The face of the target examined here is awkward to bind because it is greasy and charged at once. Its helices present Met104, Leu112, Val116, Tyr119, Tyr120, Phe136 and Ile139, which favor nonpolar or aromatic partners. Among them sit Glu113, Arg123 and Arg137, with Asp105 and Asp140 on nearby loops, and charges like these are costly to bury without a partner. A binder has to satisfy both characters within a few ångströms.

The target is an antirestriction protein from Neisseria, and the binder is a nanobody, a single antibody domain that binds mainly through three variable loops, CDR1 to CDR3. Every structure and every effect on binding described here is a computed prediction, not a laboratory result.

Target sequence: MTNPITQTITMTVVPNSKRPAFLPEKTGAAYLAFETALYGIADNLSRDYDGGYWEFCELSNGGFYCRRDTEDDFDCVSSNGFECRMSADAFGITATLFALNCAMDGQSGATLEKLVDGYYRLRDYAAEHEEATQIFRMID

Starting nanobody: QVQLVESGGGLVQAGGSLRLSCAASGSISVSSDVGWYRQAPGKQRELVAAIFRNGIIYYADSVKGRFTLSRDNAKNTVYLQMNSLKPEDTAVYYCNVQSGGDYWGQGTQVTVSS

Folding the sequences together gives this model.
């Protein structure tokens, strides 16, 4: 079964001047929980992750993700034991999906809605990604 | 080919109730992320309710308090109990399961008459 209706979803890197407001806008009151989860998840998913600069990526459908600003690939292992090597882009999408889901814990109302909307909008983008198979197996 | 089967739709009067079922088969597991979507003619598909693999449940504001999502892992089935139905709930309802991949059912029609 194909997804009923999708338009091509494009990505734009968030410029430095807009970075301070970006994550708070996308995650509401869960901003700190999301950011903390993102870094912890990245560390758990790949021994190749050792910090560094993260780009914020805005999607034309209103979704978003964060990715490491590098051309290096990441060797990843999920909690379910799946192993693969991913680009920084796919790694970022994967880590962001996990972090959004993690940040939902304890949330309600508008904050939960923002996180759920972000999660499903990013899943729609991930479904069209060239590394979709790896992304979806990693989050399984 | 189709590994998710929705059922339980139909015609009901406003104020009535329906229970939708989404039965998964093969390698698809409903213990993962499961969502119910609906699409009315001429409108975009909208997420109605979701249950995530970590147990968190989400309801759209338009259905909160009226719809209840549950799952039965032994039967590999998810249910959407829809109470106090309104004409605005008229749509085709789709089940979505993310379980190693992104799977969709073919949909079940719900029609709420005044």
């Amino acid at each position: 079964m194909t997804n009923p209706i999708t338009q091509t979803i494009t990505m734009t890197v968030v410029p430095n001047s807009k970075r301070p407001a970006f994550l708070p806008e996308k995650t509401g009151a869960a901003y700190l929980a999301f950011e903390t989860a993102l870094y912890g998840i990245a560390d758990n998913l790949s021994r190749d992750y050792d910090g560094g600069y993260w780009e914020f990526c805005e999607l034309s459908n209103g979704g978003f993700y964060c990715r490491r600003d590098t051309e290096d690939d990441f060797d990843c292992v999920s909690s379910n034991g799946f192993e693969c090597r991913m680009s920084a882009d796919a790694f970022g999408i994967t880590a962001t999906l996990f972090a959004l889901n993690c940040a939902m814990d304890g949330q309600s109302g508008a904050t939960l809605e923002k996180l759920v909307d972000g999660y499903y909008r990013l899943r729609d983008y991930a479904a069209e990604h060239e590394e979709a198979t790896q992304i979806f197996r990693m989050i399984d | 080919q189709v590994q998710l089967v929705e059922s339980g739709g139909g015609l009901v009067q406003a104020g009535g109730s329906l229970r939708l079922s989404c039965a998964a088969s093969g390698s698809i597991s409903v213990s993962s992320d499961v969502g119910w979507y609906r699409q009315a003619p001429g409108k975009q598909r909208e997420l109605v309710a979701a249950i995530f693999r970590n147990g968190i449940i989400y309801y759209a504001d338009s259905v909160k308090g009226r719809f209840t999502l549950s799952r039965d892992n032994a039967k590999n089935t998810v249910y959407l109990q829809m109470n106090s139905l309104k004409p605005e709930d008229t749509a085709v309802y789709y089940c979505n399961v993310q379980s190693g991949g992104d799977y969709w059912g073919q949909g079940t029609q719900v029609t709420v008459s005044s």

Residues are numbered sequentially along each chain, not by an antibody scheme. In the starting model, CDR2 lies over the helices: Phe52 packs against target Met104, Val116, Tyr119 and Tyr120, while Tyr58 covers Leu112, Glu113 and Val116. In CDR3, Asn96 hydrogen-bonds to target Arg123 and Asp102 forms a salt bridge with it. This design is the first baseline.

The first variant, R53S/I56L, changes two CDR2 positions. Arg53 packs on target Asp140 and its side chain hydrogen-bonds to the backbone of Ile139 and Asp140; Ile56 packs on Met104 and Asp105. The result is a plain predicted loss, so the baseline stays. Ser53 makes no lasting contact, and Leu56 keeps only Met104. Serine is probably too short and, being uncharged, cannot replace arginine's attraction to Asp140, though the pair does not show which substitution costs more.

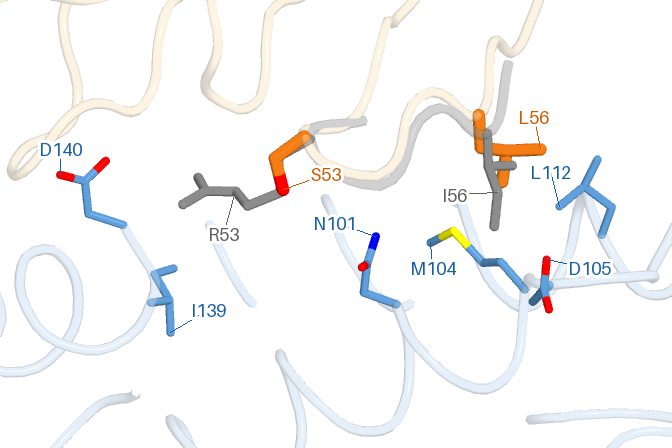
Close-up of R53S and I56L, with old side chains in gray, new ones in orange and target residues, including Met104, Asp105, Ile139 and Asp140, in blue. These views use one predicted model apiece and draw its polar contacts as dashes; some don't hold up in repeat predictions, and the text doesn't count them.

Next comes D33I/Q98L. In CDR1, Asp33 hydrogen-bonds to target Tyr119 and packs on it. In CDR3, Gln98 packs on Arg123, Phe136 and Ile139 and hydrogen-bonds to the backbone of Phe136. This variant brings a large predicted gain and becomes the new baseline. Ile33 still packs on Tyr119, Leu98 now touches Tyr119 and Arg123, and binder Tyr37 gains a hydrogen bond to Arg123. A likely reason is that nonpolar side chains suit the tyrosine-rich surface better than the polar pair did, even at the price of two hydrogen bonds. The credit belongs to the pair.

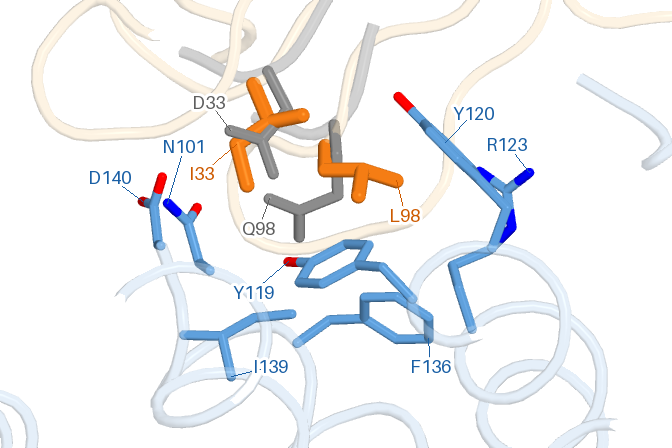
Close-up of D33I and Q98L near target Tyr119, Arg123, Phe136 and Ile139.

F52T/N96R starts from that baseline. Phe52 now touches target Asn101 as well as Met104, Val116, Tyr119 and Tyr120, and Asn96 hydrogen-bonds to Arg123. The outcome is a large predicted loss, and the baseline is unchanged. The model does not settle on a trustworthy interface, so no new contacts can be described. Arg96 would bring positive charge toward the target's own Arg123, a plausible source of repulsion, but the share due to Thr52 is unknown.

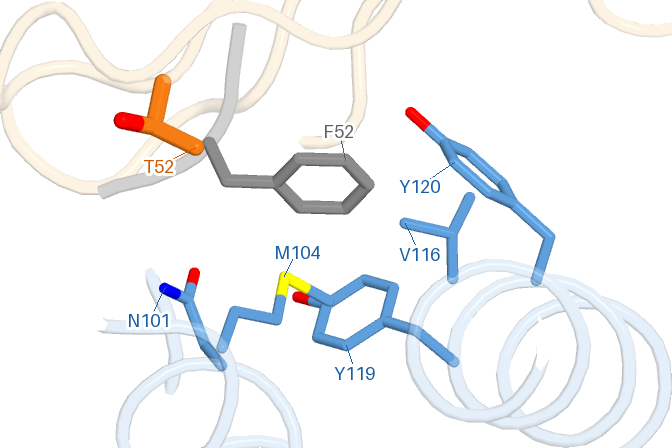
Close-up of F52T, laid onto the earlier design's pose, with target Asn101, Met104, Val116, Tyr119 and Tyr120.

In I56T/G100N, the first position is Ile56, resting on target Met104 and Asp105, and the second is Gly100 in CDR3, whose backbone hydrogen-bonds to Asp140. The prediction is a large loss, and the variant is dropped. Thr56 packs on Met104 and Leu112, while Asn100 keeps the backbone bond and adds packing on Arg137 and Asp140. Elsewhere, Arg53 loses its side-chain bond to the backbone of Asp140. Threonine's polarity may suit Met104 poorly, but the contacts do not divide the blame.

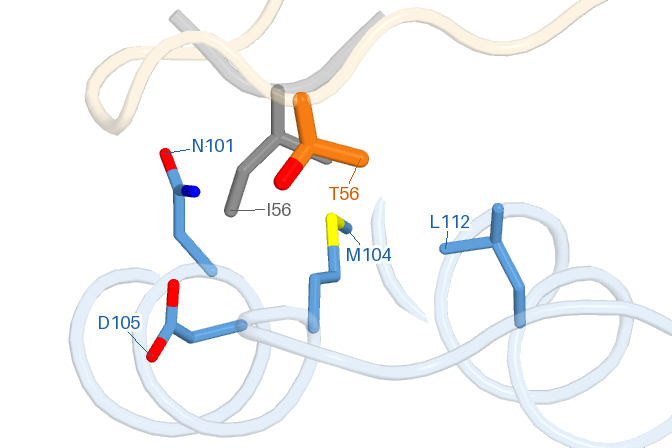
Close-up of I56T with target Asn101, Met104, Asp105 and Leu112.

F52L/Y58K alters two CDR2 residues that cover the helices: Phe52, with its five target contacts, and Tyr58, which packs on Leu112 and Val116. Binding is predicted to suffer a large loss, leaving the baseline in place. No dependable arrangement emerges for either new side chain. Lysine's charge is a poor match for the nonpolar Leu112 and Val116, which may contribute, although the effect of Leu52 cannot be separated from it.

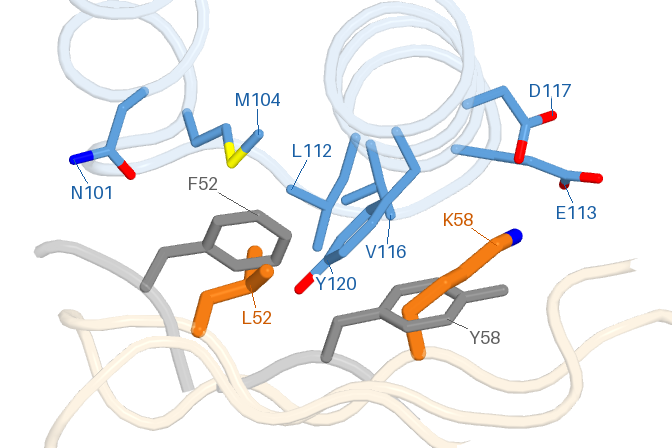
Close-up of F52L and Y58K with target residues including Met104, Leu112, Glu113, Val116 and Tyr120.

F52Y/I56L makes two conservative-looking exchanges. Phe52 becomes another aromatic residue, and Ile56, on target Met104 and Asp105, becomes its isomer. Here too the predicted loss is large, and the baseline holds. The interface is not modelled with confidence. Tyrosine adds a polar hydroxyl where phenylalanine sits among largely nonpolar contacts, which may be unfavorable, but Leu56 could also be responsible.

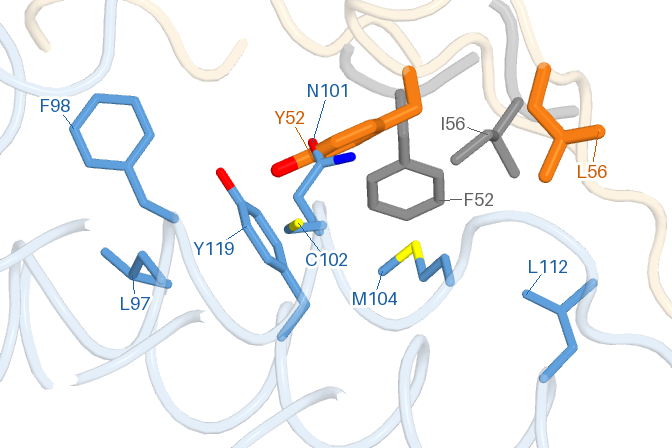
Close-up of F52Y and I56L, laid onto the earlier design's pose, with target residues including Asn101, Met104, Leu112 and Tyr119.

R53K is a single substitution. In the baseline, Arg53 packs on target Phe98 and Asn101, its backbone hydrogen-bonds to Asn101, and its side chain hydrogen-bonds to the backbone of Ile139 and Asp140. The variant shows a plain predicted gain and becomes the new baseline. Lys53 keeps the backbone bond to Asn101 and the side-chain bond to the backbone of Ile139, but makes fewer contacts overall. Its positive charge is preserved, which probably suits the nearby Asp140; why it should surpass arginine is not explained by the contacts.

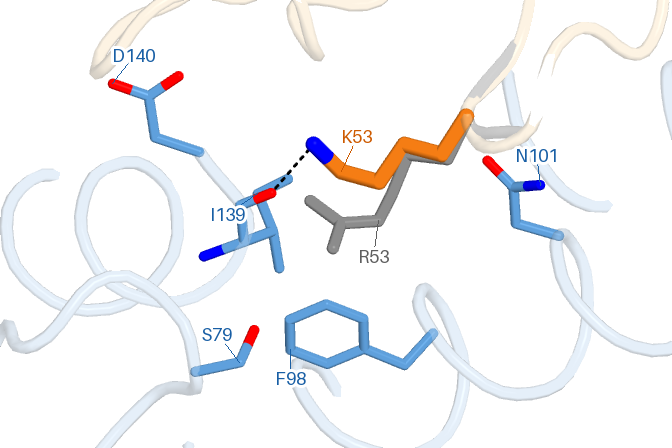
Close-up of R53K with target Ser79, Phe98, Asn101, Ile139 and Asp140.

F52W tests the central aromatic position alone, where Phe52 touches target Asn101, Met104, Val116, Tyr119 and Tyr120. It gives a large predicted loss, and the baseline remains. Trp52 reaches all five of those residues, yet Ile33 no longer packs on Tyr119, and Lys53 loses its bonds to Asn101 and Ile139. The bulkier side chain may be displacing its neighbors.

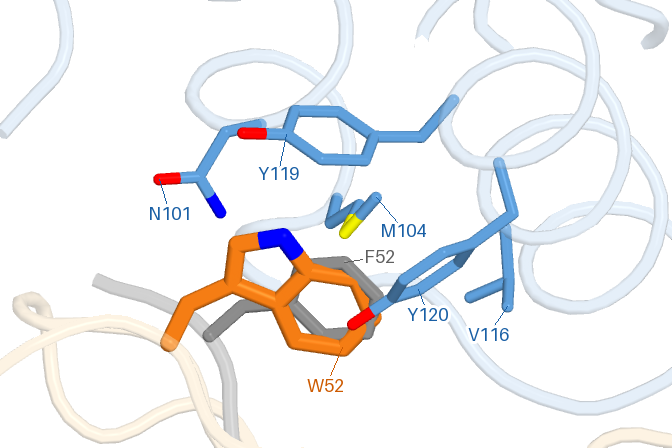
Close-up of F52W with target Asn101, Met104, Val116, Tyr119 and Tyr120.

S31E/I56T pairs a CDR1 residue that makes no lasting target contact with Ile56, which packs on Met104 and Asp105. A large predicted loss follows, so neither substitution is kept. Glu31 also finds no steady partner, and Thr56 shifts to Leu112, while binder Trp104 gains packing on target Thr2. A new negative charge in the neighborhood of Asp140 may be unwelcome, but the two effects are entangled.

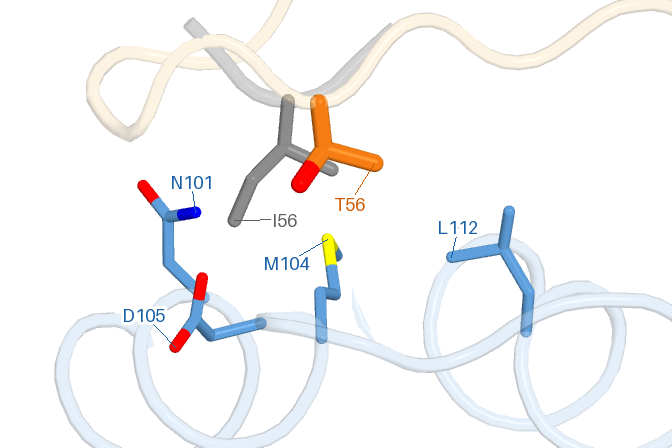
Close-up of I56T with target Asn101, Met104, Asp105 and Leu112.

S31R/F52V puts a positive charge at the same CDR1 position and trims Phe52, the residue with five target contacts, to valine. The model predicts a large loss, and the baseline carries on. It offers no reliable view of the new contacts. Valine is smaller and lacks an aromatic ring, so it probably fills less of the space over Met104 and the tyrosines; Arg31's part is unresolved.

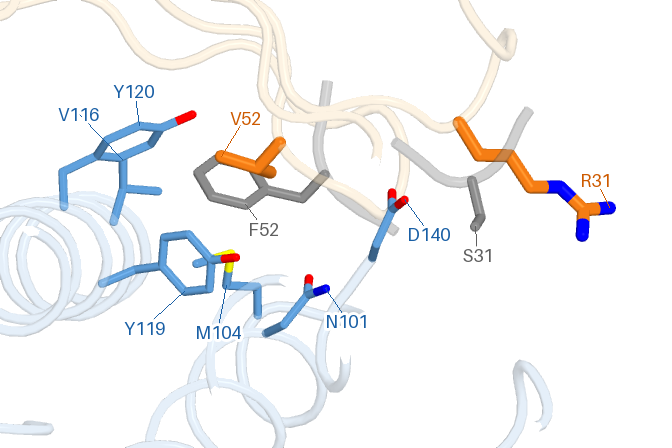
Close-up of S31R and F52V with target residues including Met104, Val116, Tyr119, Tyr120 and Asp140.

S31Y changes only the CDR1 serine, which has no steady contact to lose. Even so, the predicted loss is large, and the baseline stands. Tyr31 gains no lasting contact either, and binder Tyr58 stops packing on target Leu112. Its bulk might disturb the loop, but the contacts do not really explain so large an effect.

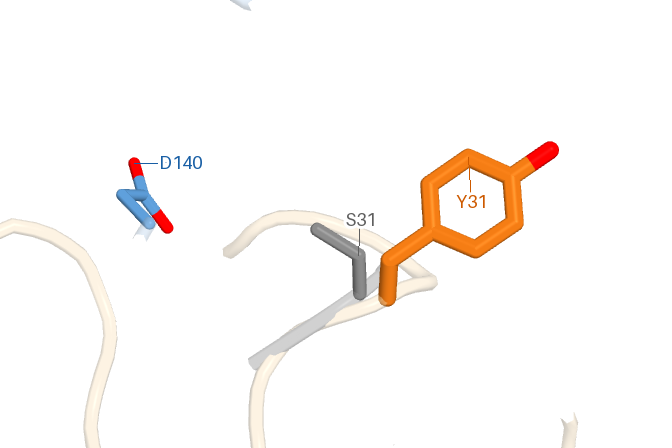
Close-up of S31Y with target Asp140.

L98F enlarges a CDR3 side chain that packs on target Tyr119 and Arg123. The outcome is a large predicted loss, and Leu98 is retained. Phe98 keeps Arg123 and gains Phe136 and Ile139, but gives up Tyr119; Tyr37 also loses its hydrogen bond to Arg123. The larger ring may push out better-placed partners, so more packing at one residue does not ensure a better interface.

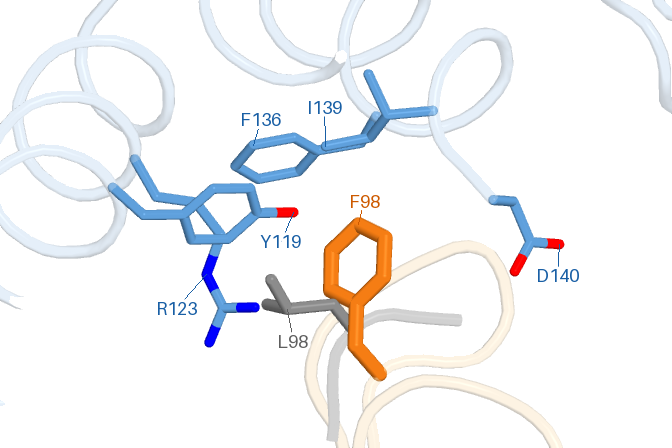
Close-up of L98F with target Tyr119, Arg123, Phe136, Ile139 and Asp140.

F52H keeps a ring at position 52 but makes it smaller and more polar, in place of a phenylalanine that touches Asn101, Met104, Val116, Tyr119 and Tyr120. This is a large predicted loss, leaving the baseline as it was. The placement of His52 is too uncertain to interpret. The added polarity is a reasonable suspect at so nonpolar a contact.

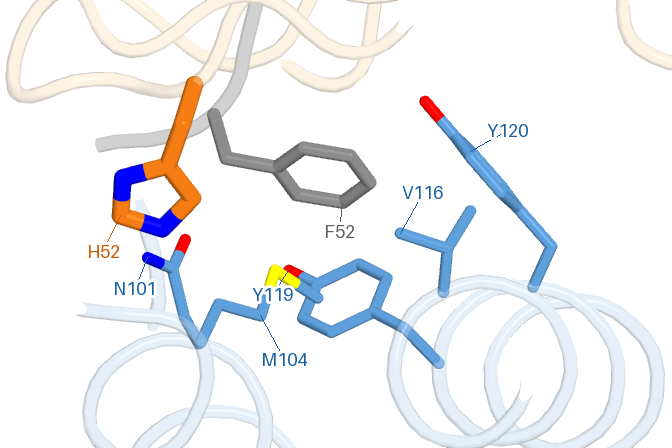
Close-up of F52H, laid onto the earlier design's pose, with target Asn101, Met104, Val116, Tyr119 and Tyr120.

I33E/L98F combines a charged CDR1 residue with the larger CDR3 ring. Ile33 packs on target Tyr119, and Leu98 on Tyr119 and Arg123. The pair is predicted to bring a large loss, and the baseline is kept. Yet Glu33 looks well connected, with hydrogen bonds to Tyr119 and Tyr120 and a salt bridge to Arg123, while Phe98 packs on Arg123, Phe136 and Ile139. The cost of burying a charge may outweigh those bonds, but L98F alone already fares badly, so Glu33 cannot be judged separately.

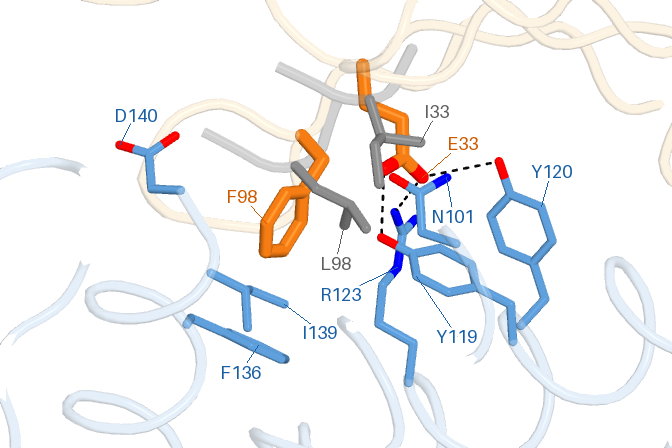
Close-up of I33E and L98F with target residues including Tyr119, Tyr120, Arg123, Phe136 and Ile139.

I56L/G101H changes Ile56, on target Met104 and Asp105, and Gly101, a CDR3 residue with only marginal contact to Phe136. A plain predicted loss results, and the baseline does not move. Leu56 keeps Met104 but not Asp105; His101 makes only glancing contact with Thr133 and Phe136. Lys53 loses both its hydrogen bonds, and Tyr37 loses its own to Arg123. The bulk of histidine may disturb CDR3, though Leu56 may matter as well.

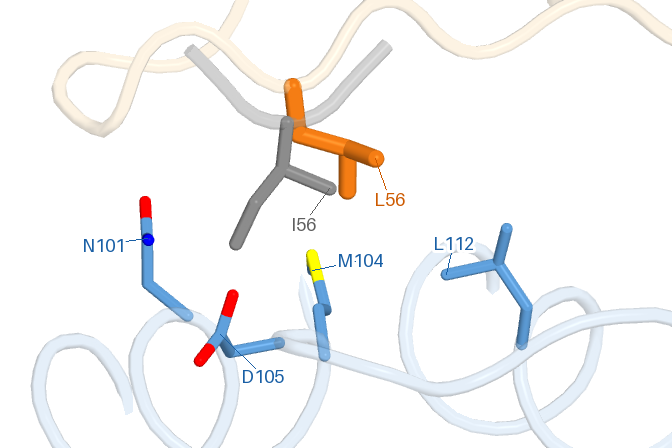
Close-up of I56L with target Asn101, Met104, Asp105 and Leu112.

I33L exchanges one nonpolar CDR1 side chain for its isomer, at a position that packs on target Tyr119. The prediction is a large loss, and Ile33 stays. Leu33 touches both Tyr119 and Tyr120, but Lys53 loses its bonds to Asn101 and Ile139, and Leu98 lets go of Tyr119. With size and polarity nearly equal, the different branching is the likeliest cause.

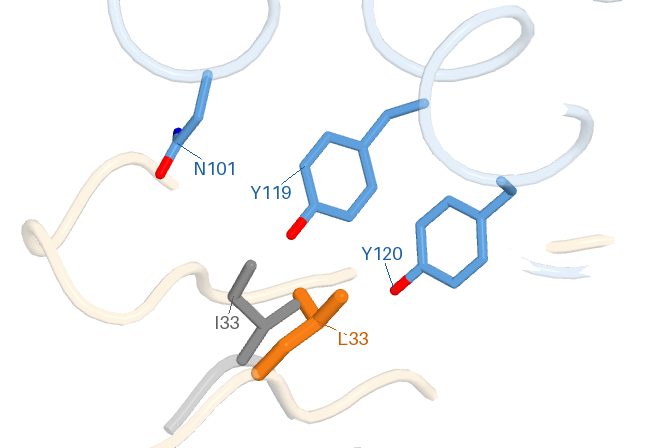
Close-up of I33L with target Asn101, Tyr119 and Tyr120.

The best design is therefore the starting nanobody with D33I, Q98L and R53K, a large predicted gain over the start.

Final nanobody: QVQLVESGGGLVQAGGSLRLSCAASGSISVSSIVGWYRQAPGKQRELVAAIFKNGIIYYADSVKGRFTLSRDNAKNTVYLQMNSLKPEDTAVYYCNVLSGGDYWGQGTQVTVSS

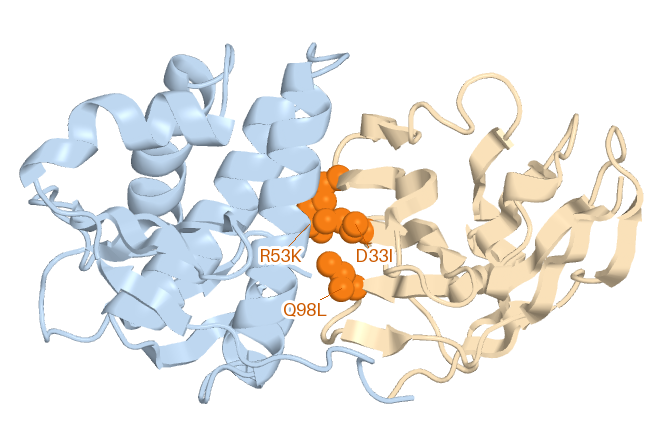
The whole final complex, with the target in pale blue, the binder in pale orange and the side chains that differ from the start as orange spheres.

What the predictions favor at this site is a nonpolar core with polar contacts around it. Position 52 carries the center and wants phenylalanine: tryptophan and histidine each fail alone, and threonine, leucine, tyrosine and valine fail in pairs. Position 33 favors isoleucine, as even leucine is costly there. Position 98 favors leucine, and phenylalanine is too much despite its extra contacts. Both were gained together, so their separate shares remain unknown.

Around this core, position 53 favors lysine, with arginine second; serine did poorly, but only alongside another substitution. Isoleucine at 56 and tyrosine at 58 look worth keeping, with less certainty, because neither was changed alone. Serine at 31 also seems best left alone, although its contacts do not say why. At the CDR3 edge, Asn96 and Asp102 answer target Arg123, and the Gly100 backbone meets Asp140. One weakness was never tested: binder Asp61 lies close to target Glu113, like charge facing like.

The broader lesson is to avoid polar or oversized replacements in the core, and to be wary of counting contacts. Several variants gain partners at the altered residue while the predicted binding worsens, often as neighboring contacts disappear.